Q: The target is a plasmid stabilization protein from Campylobacterales: MRIRRSSRFENELGEIIDYIAKDKKSAAKAFNRNLQSAIEKLIEHPSKGRLSEDGYRELVHKGYTVPYLIDDEVILILGIFNQNEWKQK

The starting nanobody, numbered sequentially, is: QVQLQESGGGLVQAGGSLRLSCAASGRTSGILLMGWYRQAPGKERELVATINSDGYTKYADSVRGRFTIARDNAKNTVYLQMNSLNPEDTAVYYCNALVFDYSRGGPVSYWGQGTQVTVSS

Modelled complex:
């Protein structure tokens, strides 16, 4: 199994990291390290994320949702979103 | 608030080909994934193929090698080229778009009305 990160995921993660870093850079580094570790664990446990009725899976990490797909030997990370962003304007 | 318009279904002989199209309109900037599902009578809806904005694809095992999904980025349109069709491919084919909706706090699926594909022996 291999992890493939979409360009949407990379852009969205960058925005989240920048947001956290405005408050505390060490927290942003810890968040990214822990998130990447959680994503890499999908290699051994690809079905860990909740299966939606539409066939994609969701990994939840620290209030963020990471939708992904499994195809053959590839895990495709589709994005990353704050679950409460609609409340945080 | 994405609308999906499907076309291209019909009747075809076994061994033949069809090409389905699905055009997305509305708030398309949040589309994570587009694709096709199908439902045969008396069966549950099943995934056929999906494609993300980078062009990475996923296929059901039953169609791998026979079906190809492609995306026209400029038109927000996906196509399903179906080759070597057999009677087991007979179903209603539905277009789907998975869209992140901040007002709902997560991904939401939008569905087309479906297009009938019938493969005669």
């Amino acid at each position: 199994m291999r992890i493939r990160r979409s360009s949407r995921f990379e852009n969205e993660l960058g925005e989240i990291i920048d947001y956290i870093a405005k408050d505390k850079k060490s927290a942003a580094k810890a968040f990214n390290r822990n998130l990447q570790s959680a994503i890499e664990k999908l290699i051994e446990h690809p079905s860990k994320g909740r299966l939606s009725e539409d066939g994609y899976r969701e990994l939840v990490h620290k209030g963020y949702t990471v939708p992904y797909l499994i195809d053959d030997e590839v895990i495709l990370i589709l994005g990353i979103f704050n679950q409460n962003e609609w409340k945080q304007k | 608030q994405v609308q999906l318009q499907e076309s291209g279904g019909g009747l075809v002989q076994a061994g033949g080909s069809l090409r389905l199209s699905c055009a997305a309109s509305g708030r398309t900037s949040g589309i994570l994934l587009m694709g096709w599902y199908r439902q045969a009578p008396g069966k549950e809806r099943e995934l056929v193929a999906t494609i993300n904005s980078d062009g990475y694809t996923k296929y059901a095992d039953s169609v791998r090698g026979r079906f190809t999904i492609a995306r026209d980025n400029a038109k927000n349109t996906v196509y399903l080229q179906m080759n070597s069709l057999n009677p087991e491919d007979t179903a209603v084919y539905y277009c789907n778009a998975l869209v992140f909706d901040y007002s709902r706090g997560g991904p939401v699926s939008y569905w087309g009305q479906g297009t009938q594909v019938t493969v005669s022996s």

All structures and binding effects here come from computation rather than measurement.

Binder S29 in CDR1 hydrogen-bonds through its backbone to target R8, and binder Y56 in CDR2 touches target L76 and hydrogen-bonds to R4. Does S29L with Y56R enhance binding?

A: No, predicted binding falls sharply, and no reliable pose emerges. A second arginine beside target R4 may be repelled, though either replacement could be responsible.

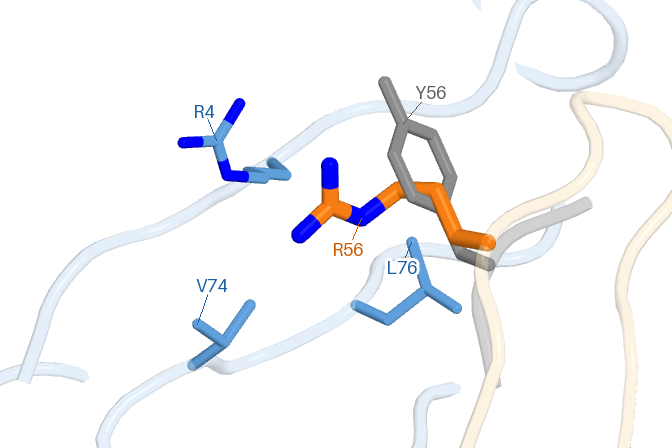
Binder Y56R near target R4, V74 and L76, with old side chains gray, new ones orange and target residues blue. Throughout, dashed lines are the polar contacts of just the one model drawn; only those that persist from model to model count as bonds in the text.

Q: Binder S109 in CDR3 hydrogen-bonds to target D54. Does S109R, together with Y56Q, weaken or strengthen the association?

A: It greatly weakens the predicted association, leaving the placement uncertain. Losing the ring against target R4 and L76 is one possible cause.

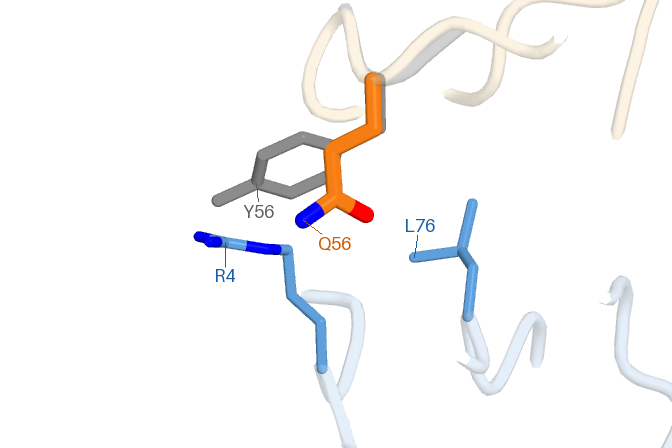
Binder Y56Q, overlaid on the parent pose, near target R4 and L76.

Q: In CDR3, L98 rests on target Y56, and Y102 on target E85. Is L98I with Y102N harmful or helpful?

A: Harmful, by prediction. I98 touches target D54 and Y56, while N102 only grazes E85 and W86. These contacts don't settle which replacement costs more.

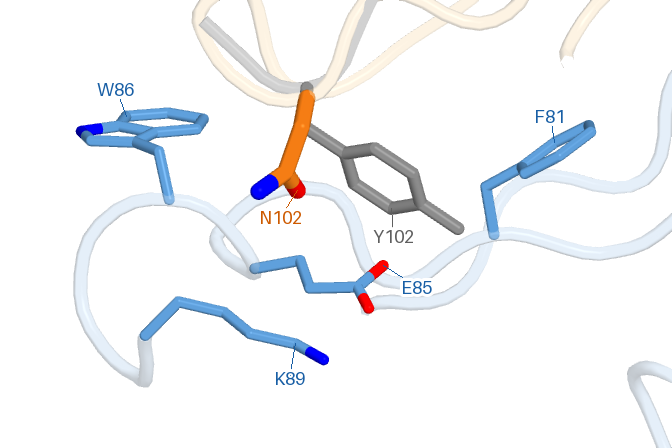
Binder Y102N near target F81, E85 and W86.

Q: Binder L33 touches target L69, and binder D54 touches target S6 and hydrogen-bonds to S7. How would you classify binding with L33F, D54E and Y56R?

A: Greatly decreased in the model, with no dependable pose. The longer glutamate may overshoot target S7, but Y56R is again a suspect.

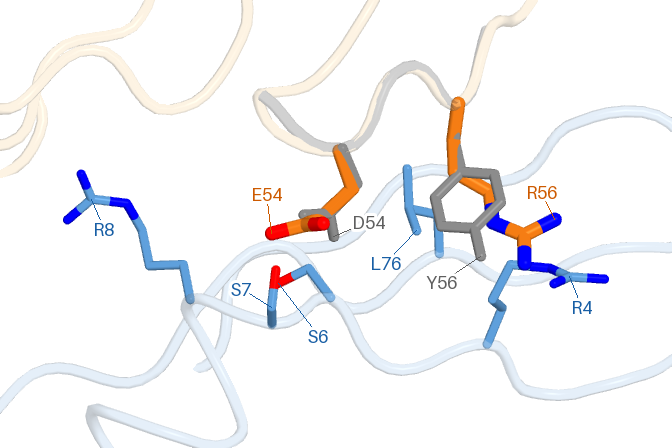
Binder Y56R and D54E, overlaid on the parent pose, near target R4, S7 and L76.

Q: Binder Y59 grazes target D71, and binder P107 lies on target Y56. In what direction would Y56D, Y59N and P107H move binding?

A: Downward, as predicted. Binder D56 forms a salt bridge with target R4, and H107 hydrogen-bonds to target E58, while binder N52 leaves L76. Attractive new pairings apparently don't offset what the set gives up, perhaps the tyrosine ring.

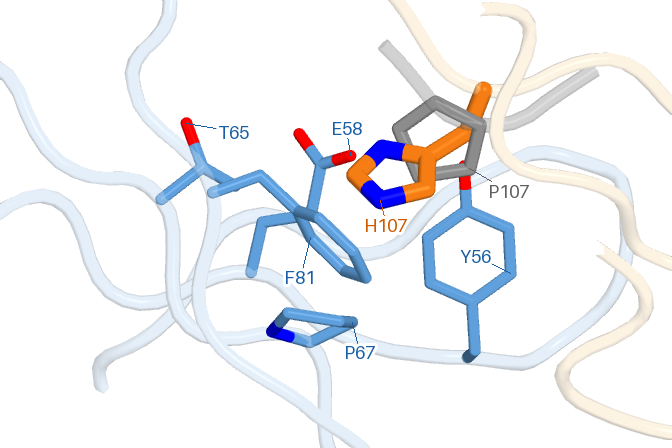
Binder P107H near target Y56, E58 and P67.

Q: K58 in CDR2 lies against target L69 and D71 and hydrogen-bonds to the I70 backbone. Can I order K58R without worrying about losing binding?

A: Yes, binding is expected to improve, so K58R enters the parent sequence. Arginine keeps the L69 and D71 contacts without the backbone bond. Binder Y56 trades its hydrogen bond to target R4 for one to D71 and also reaches V74, so the gain may come from reseating this neighbor.

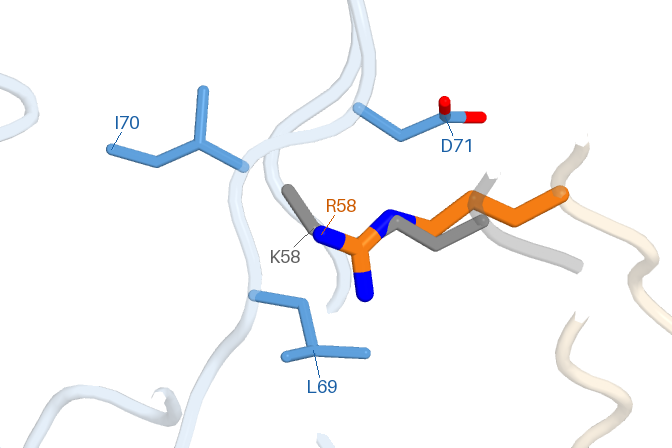
Binder K58R near target L69, I70 and D71.

Q: Binder I31 skims target R8, and R58 sits on target L69 and D71. Does I31V with R58F enhance binding?

A: No, it reduces predicted binding. F58 adds target L76, but binder Y56 loses both D71 and L76. The phenyl ring may displace the tyrosine, and it offers the acidic D71 no charge.

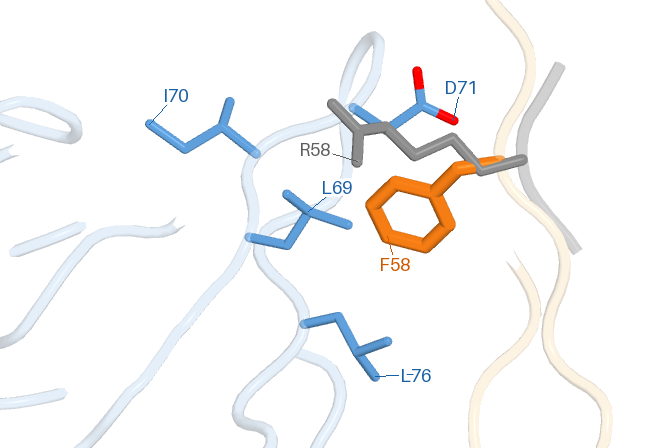
Binder R58F near target L69, D71 and L76.

Q: Binder G30 brushes target R8, and L32 rests against it. Do G30P, L32E and R58E weaken or strengthen the association?

A: They weaken it severely in the prediction, with no trustworthy pose. Glutamate could repel target D71, while proline restricts CDR1 and L32E removes a hydrophobic side chain.

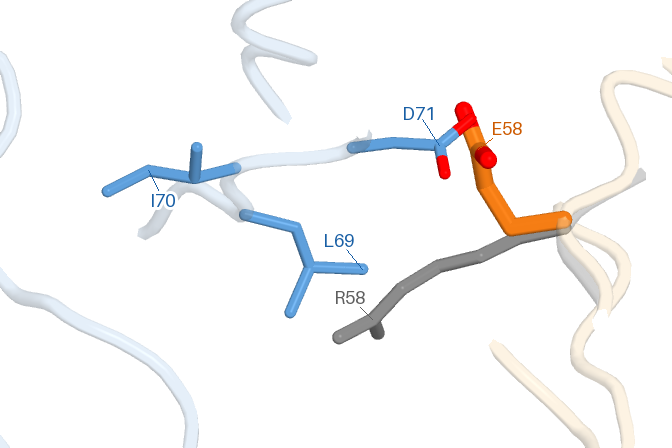
Binder R58E, overlaid on the parent pose, near target L69 and D71.

Q: Binder P107 now touches target F81 and Y56, with a backbone hydrogen bond to the latter. Is P107I, with I31L and R58K, harmful or helpful?

A: Neither; the prediction is roughly neutral, and the parent sequence stays. K58 regains the target I70 backbone, and I107 touches target Y56 and P67. Since arginine beat lysine earlier, the other replacements may be compensating.

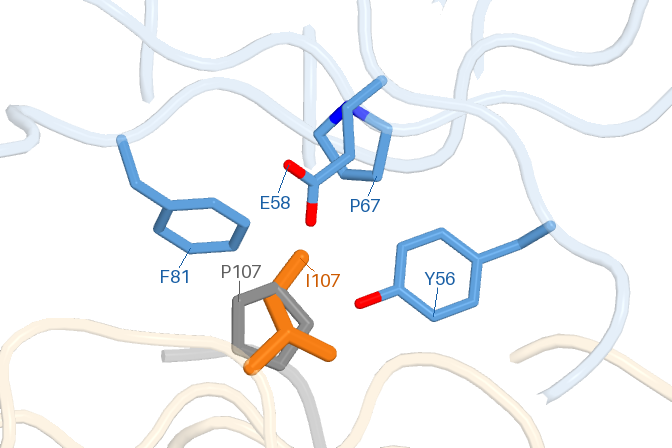
Binder P107I near target Y56, P67 and F81.

Q: Binder G106 grazes target F81, and S109 lies against target D54. How would you classify binding with G106I and S109K?

A: Decreased, in the model. I106 finds no lasting partner, K109 touches D54 without a salt bridge, and binder P107 leaves F81. The added bulk may disturb CDR3 for little return.

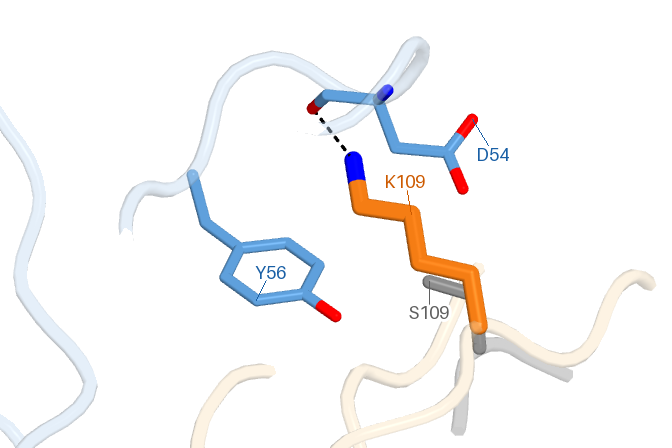
Binder S109K near target D54 and Y56.

Q: Binder G105 skims target W86, as G106 does F81. Which way would G105L with G106D move binding?

A: Steeply downward by prediction, with no settled pose. The loop may need glycine's flexibility at 105, or the aspartate may repel target E58.

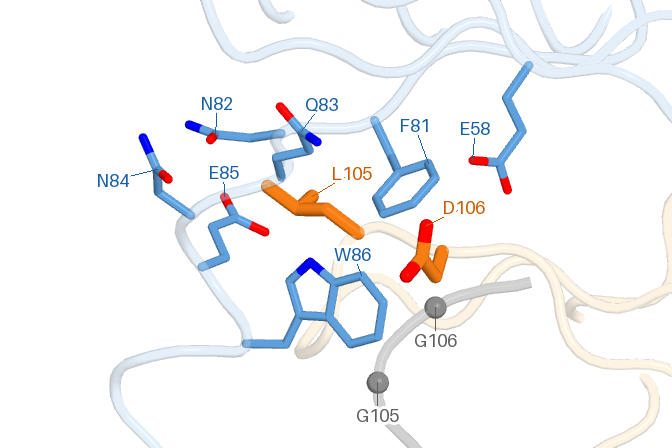
Binder G105L and G106D, overlaid on the parent pose, near target E58, F81 and W86.

Q: Binder G106 and P107 both lie near target F81, with P107 also on target Y56. Can I order G106T with P107T without risking binding?

A: Yes, predicted binding improves greatly, and both join the parent sequence. Each threonine hydrogen-bonds to target E58, and T107 adds a backbone bond there and touches P67. The pose shifts, bringing binder L32 onto target P67 and binder L33 and Y37 against target Y56. Small hydroxyl donors plausibly suit the carboxylate, and replacing proline frees a backbone NH, though neither replacement is isolated.

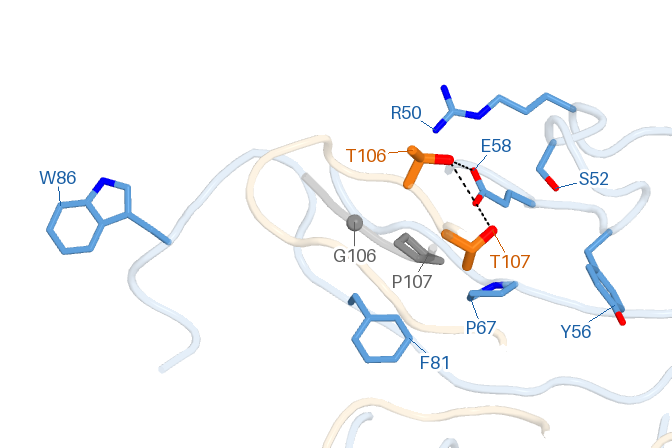
Binder G106T and P107T near target Y56, E58 and P67.

Q: Binder T57 grazes target D71, R58 touches L69 and D71, and F100 covers target T65 and F81. Does combining T57R, R58H and F100L enhance binding?

A: No, modelled binding drops sharply. H58 hydrogen-bonds to D71 but loses L69, L100 loses T65, and binder L32 and Y56 leave target F81 and V74, respectively. Shorter side chains probably loosen both patches.

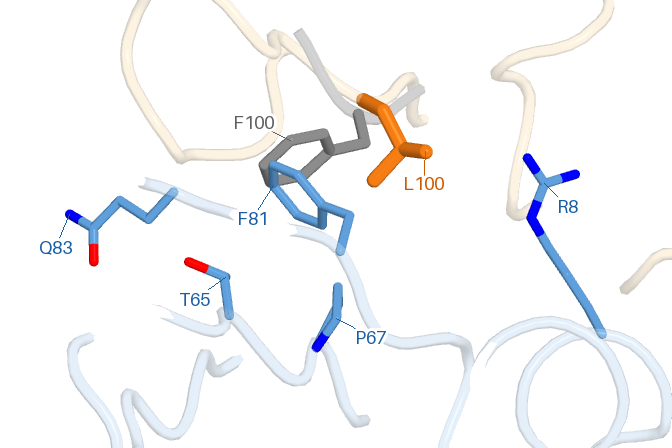
Binder F100L near target T65 and F81.

Q: Binder T50 brushes target Y56, binder D54 hydrogen-bonds to target S7, and the G105 backbone bonds to target R50. Do T50V, D54S and G105Y weaken or strengthen the association?

A: They weaken it greatly in the model, and the pose is unresolved. Serine may fall short of S7, or tyrosine may crowd the CDR3 turn.

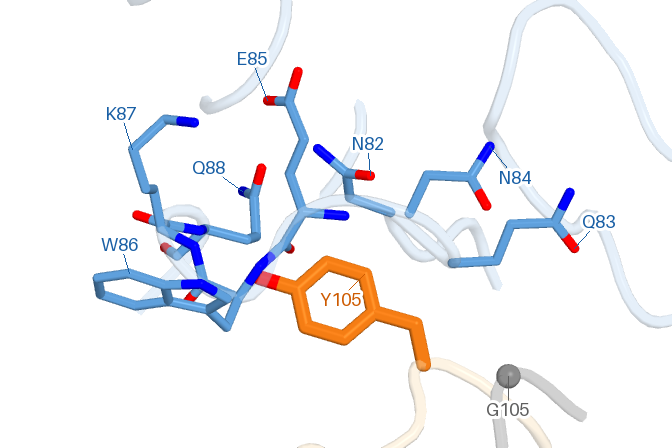
Binder G105Y, overlaid on the parent pose, near target N82, E85 and W86.

Q: Binder T106 and S109 hydrogen-bond to target E58 and D54, respectively, while R58 rests on L69 and D71. Are R58A, T106I and S109T together harmful or helpful?

A: Very harmful, by prediction. T109 keeps its bond, but I106 cannot donate a side-chain hydrogen bond to target E58. A58 loses L69, and binder Y56 no longer rests on D71. Features of both earlier gains disappear, which likely explains the drop.

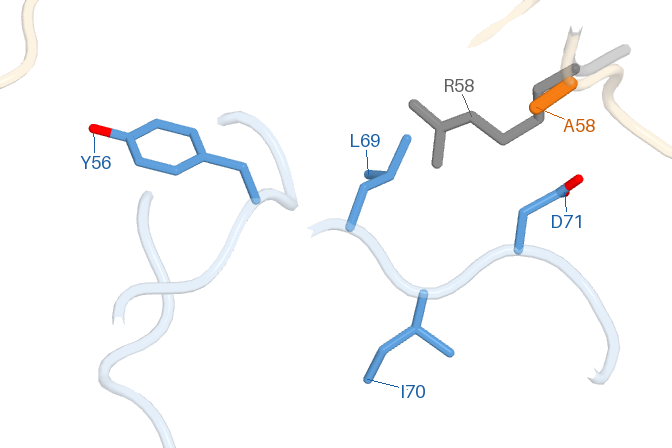
Binder R58A near target L69 and D71.

Q: Binder N52 grazes target S6 and L76, F100 covers T65 and F81, and S109 bonds to target D54. How would you classify binding with N52I, F100Y and S109Q?

A: Increased, in the prediction, so all three enter the parent sequence. I52 settles on target L76, Y100 keeps both contacts, and Q109 holds target D54 while reaching target Y56. The extra packing may outweigh lost contacts with target L69 and R50, but the credit can't be divided.

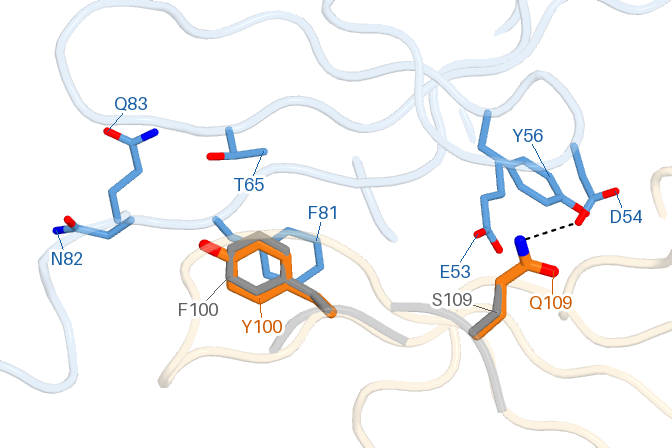
Binder F100Y and S109Q near target D54, Y56, T65 and F81.

Q: Binder Y102 touches target F81, E85 and W86. In what direction would Y102E move binding?

A: Neither way; predicted binding stays put. E102 has no persistent contact, while binder T106 gains a hydrogen bond to target R50. The tyrosine's contacts seem dispensable, hinting that L98I contributed to the earlier loss with Y102N.

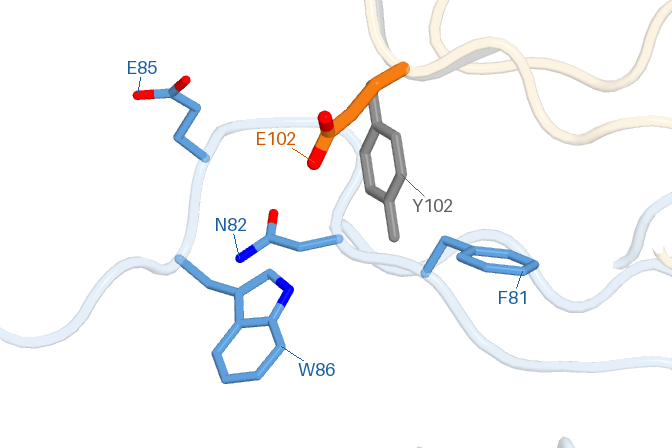
Binder Y102E near target F81, E85 and W86.

Q: Can I order Y102F, at that same contact with target F81, E85 and W86, without losing binding?

A: Yes, binding is predicted to hold steady, and the parent sequence keeps tyrosine. F102 touches target F81 and Q88, and T106 again bonds to R50. Neither ring nor hydroxyl appears essential here.

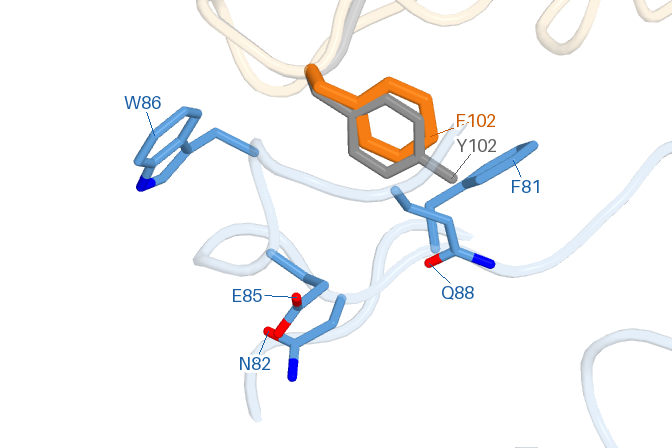
Binder Y102F near target F81, W86 and Q88.

Q: Which candidate is best overall?

A: The one carrying N52I, K58R, F100Y, G106T, P107T and S109Q, predicted to bind far better than the start: QVQLQESGGGLVQAGGSLRLSCAASGRTSGILLMGWYRQAPGKERELVATIISDGYTRYADSVRGRFTIARDNAKNTVYLQMNSLNPEDTAVYYCNALVYDYSRGTTVQYWGQGTQVTVSS

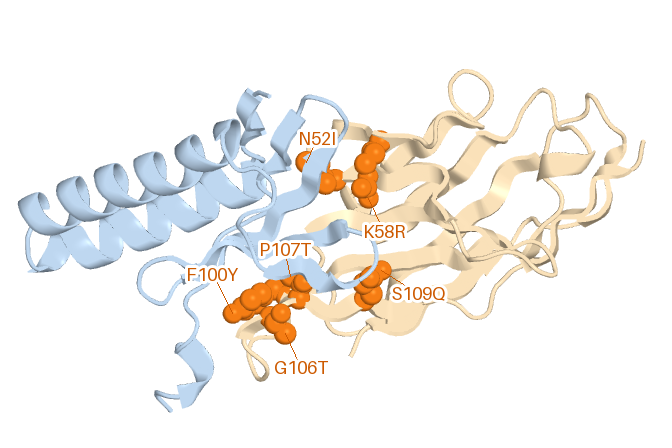
The final complex, target pale blue and binder pale orange, with changed side chains as orange spheres.

Q: What does this target want from a binder?

A: The predictions favor small hydrogen-bond donors at binder 106 and 107 facing target E58, and a long, positive side chain at 58, preferably arginine, over target L69 and D71. Beside it, they favor tyrosine at binder 56 across target R4, D71, V74 and L76.

The favored design also has hydrophobic L32 and I52 on target P67 and L76, respectively, an aromatic at 100 on target T65 and F81, and a neutral donor at 109 for target D54. Binder D54 holds target S7, while binder L33, Y37 and L98 surround target Y56. Position 102 appears tolerant.

The predictions discourage replacing binder Y56 or D54, adding bulk at 105, isoleucine or aspartate at 106, positive charge at 109, and short, acidic or aromatic residues at 58. These warnings come from combined replacements, so each is provisional.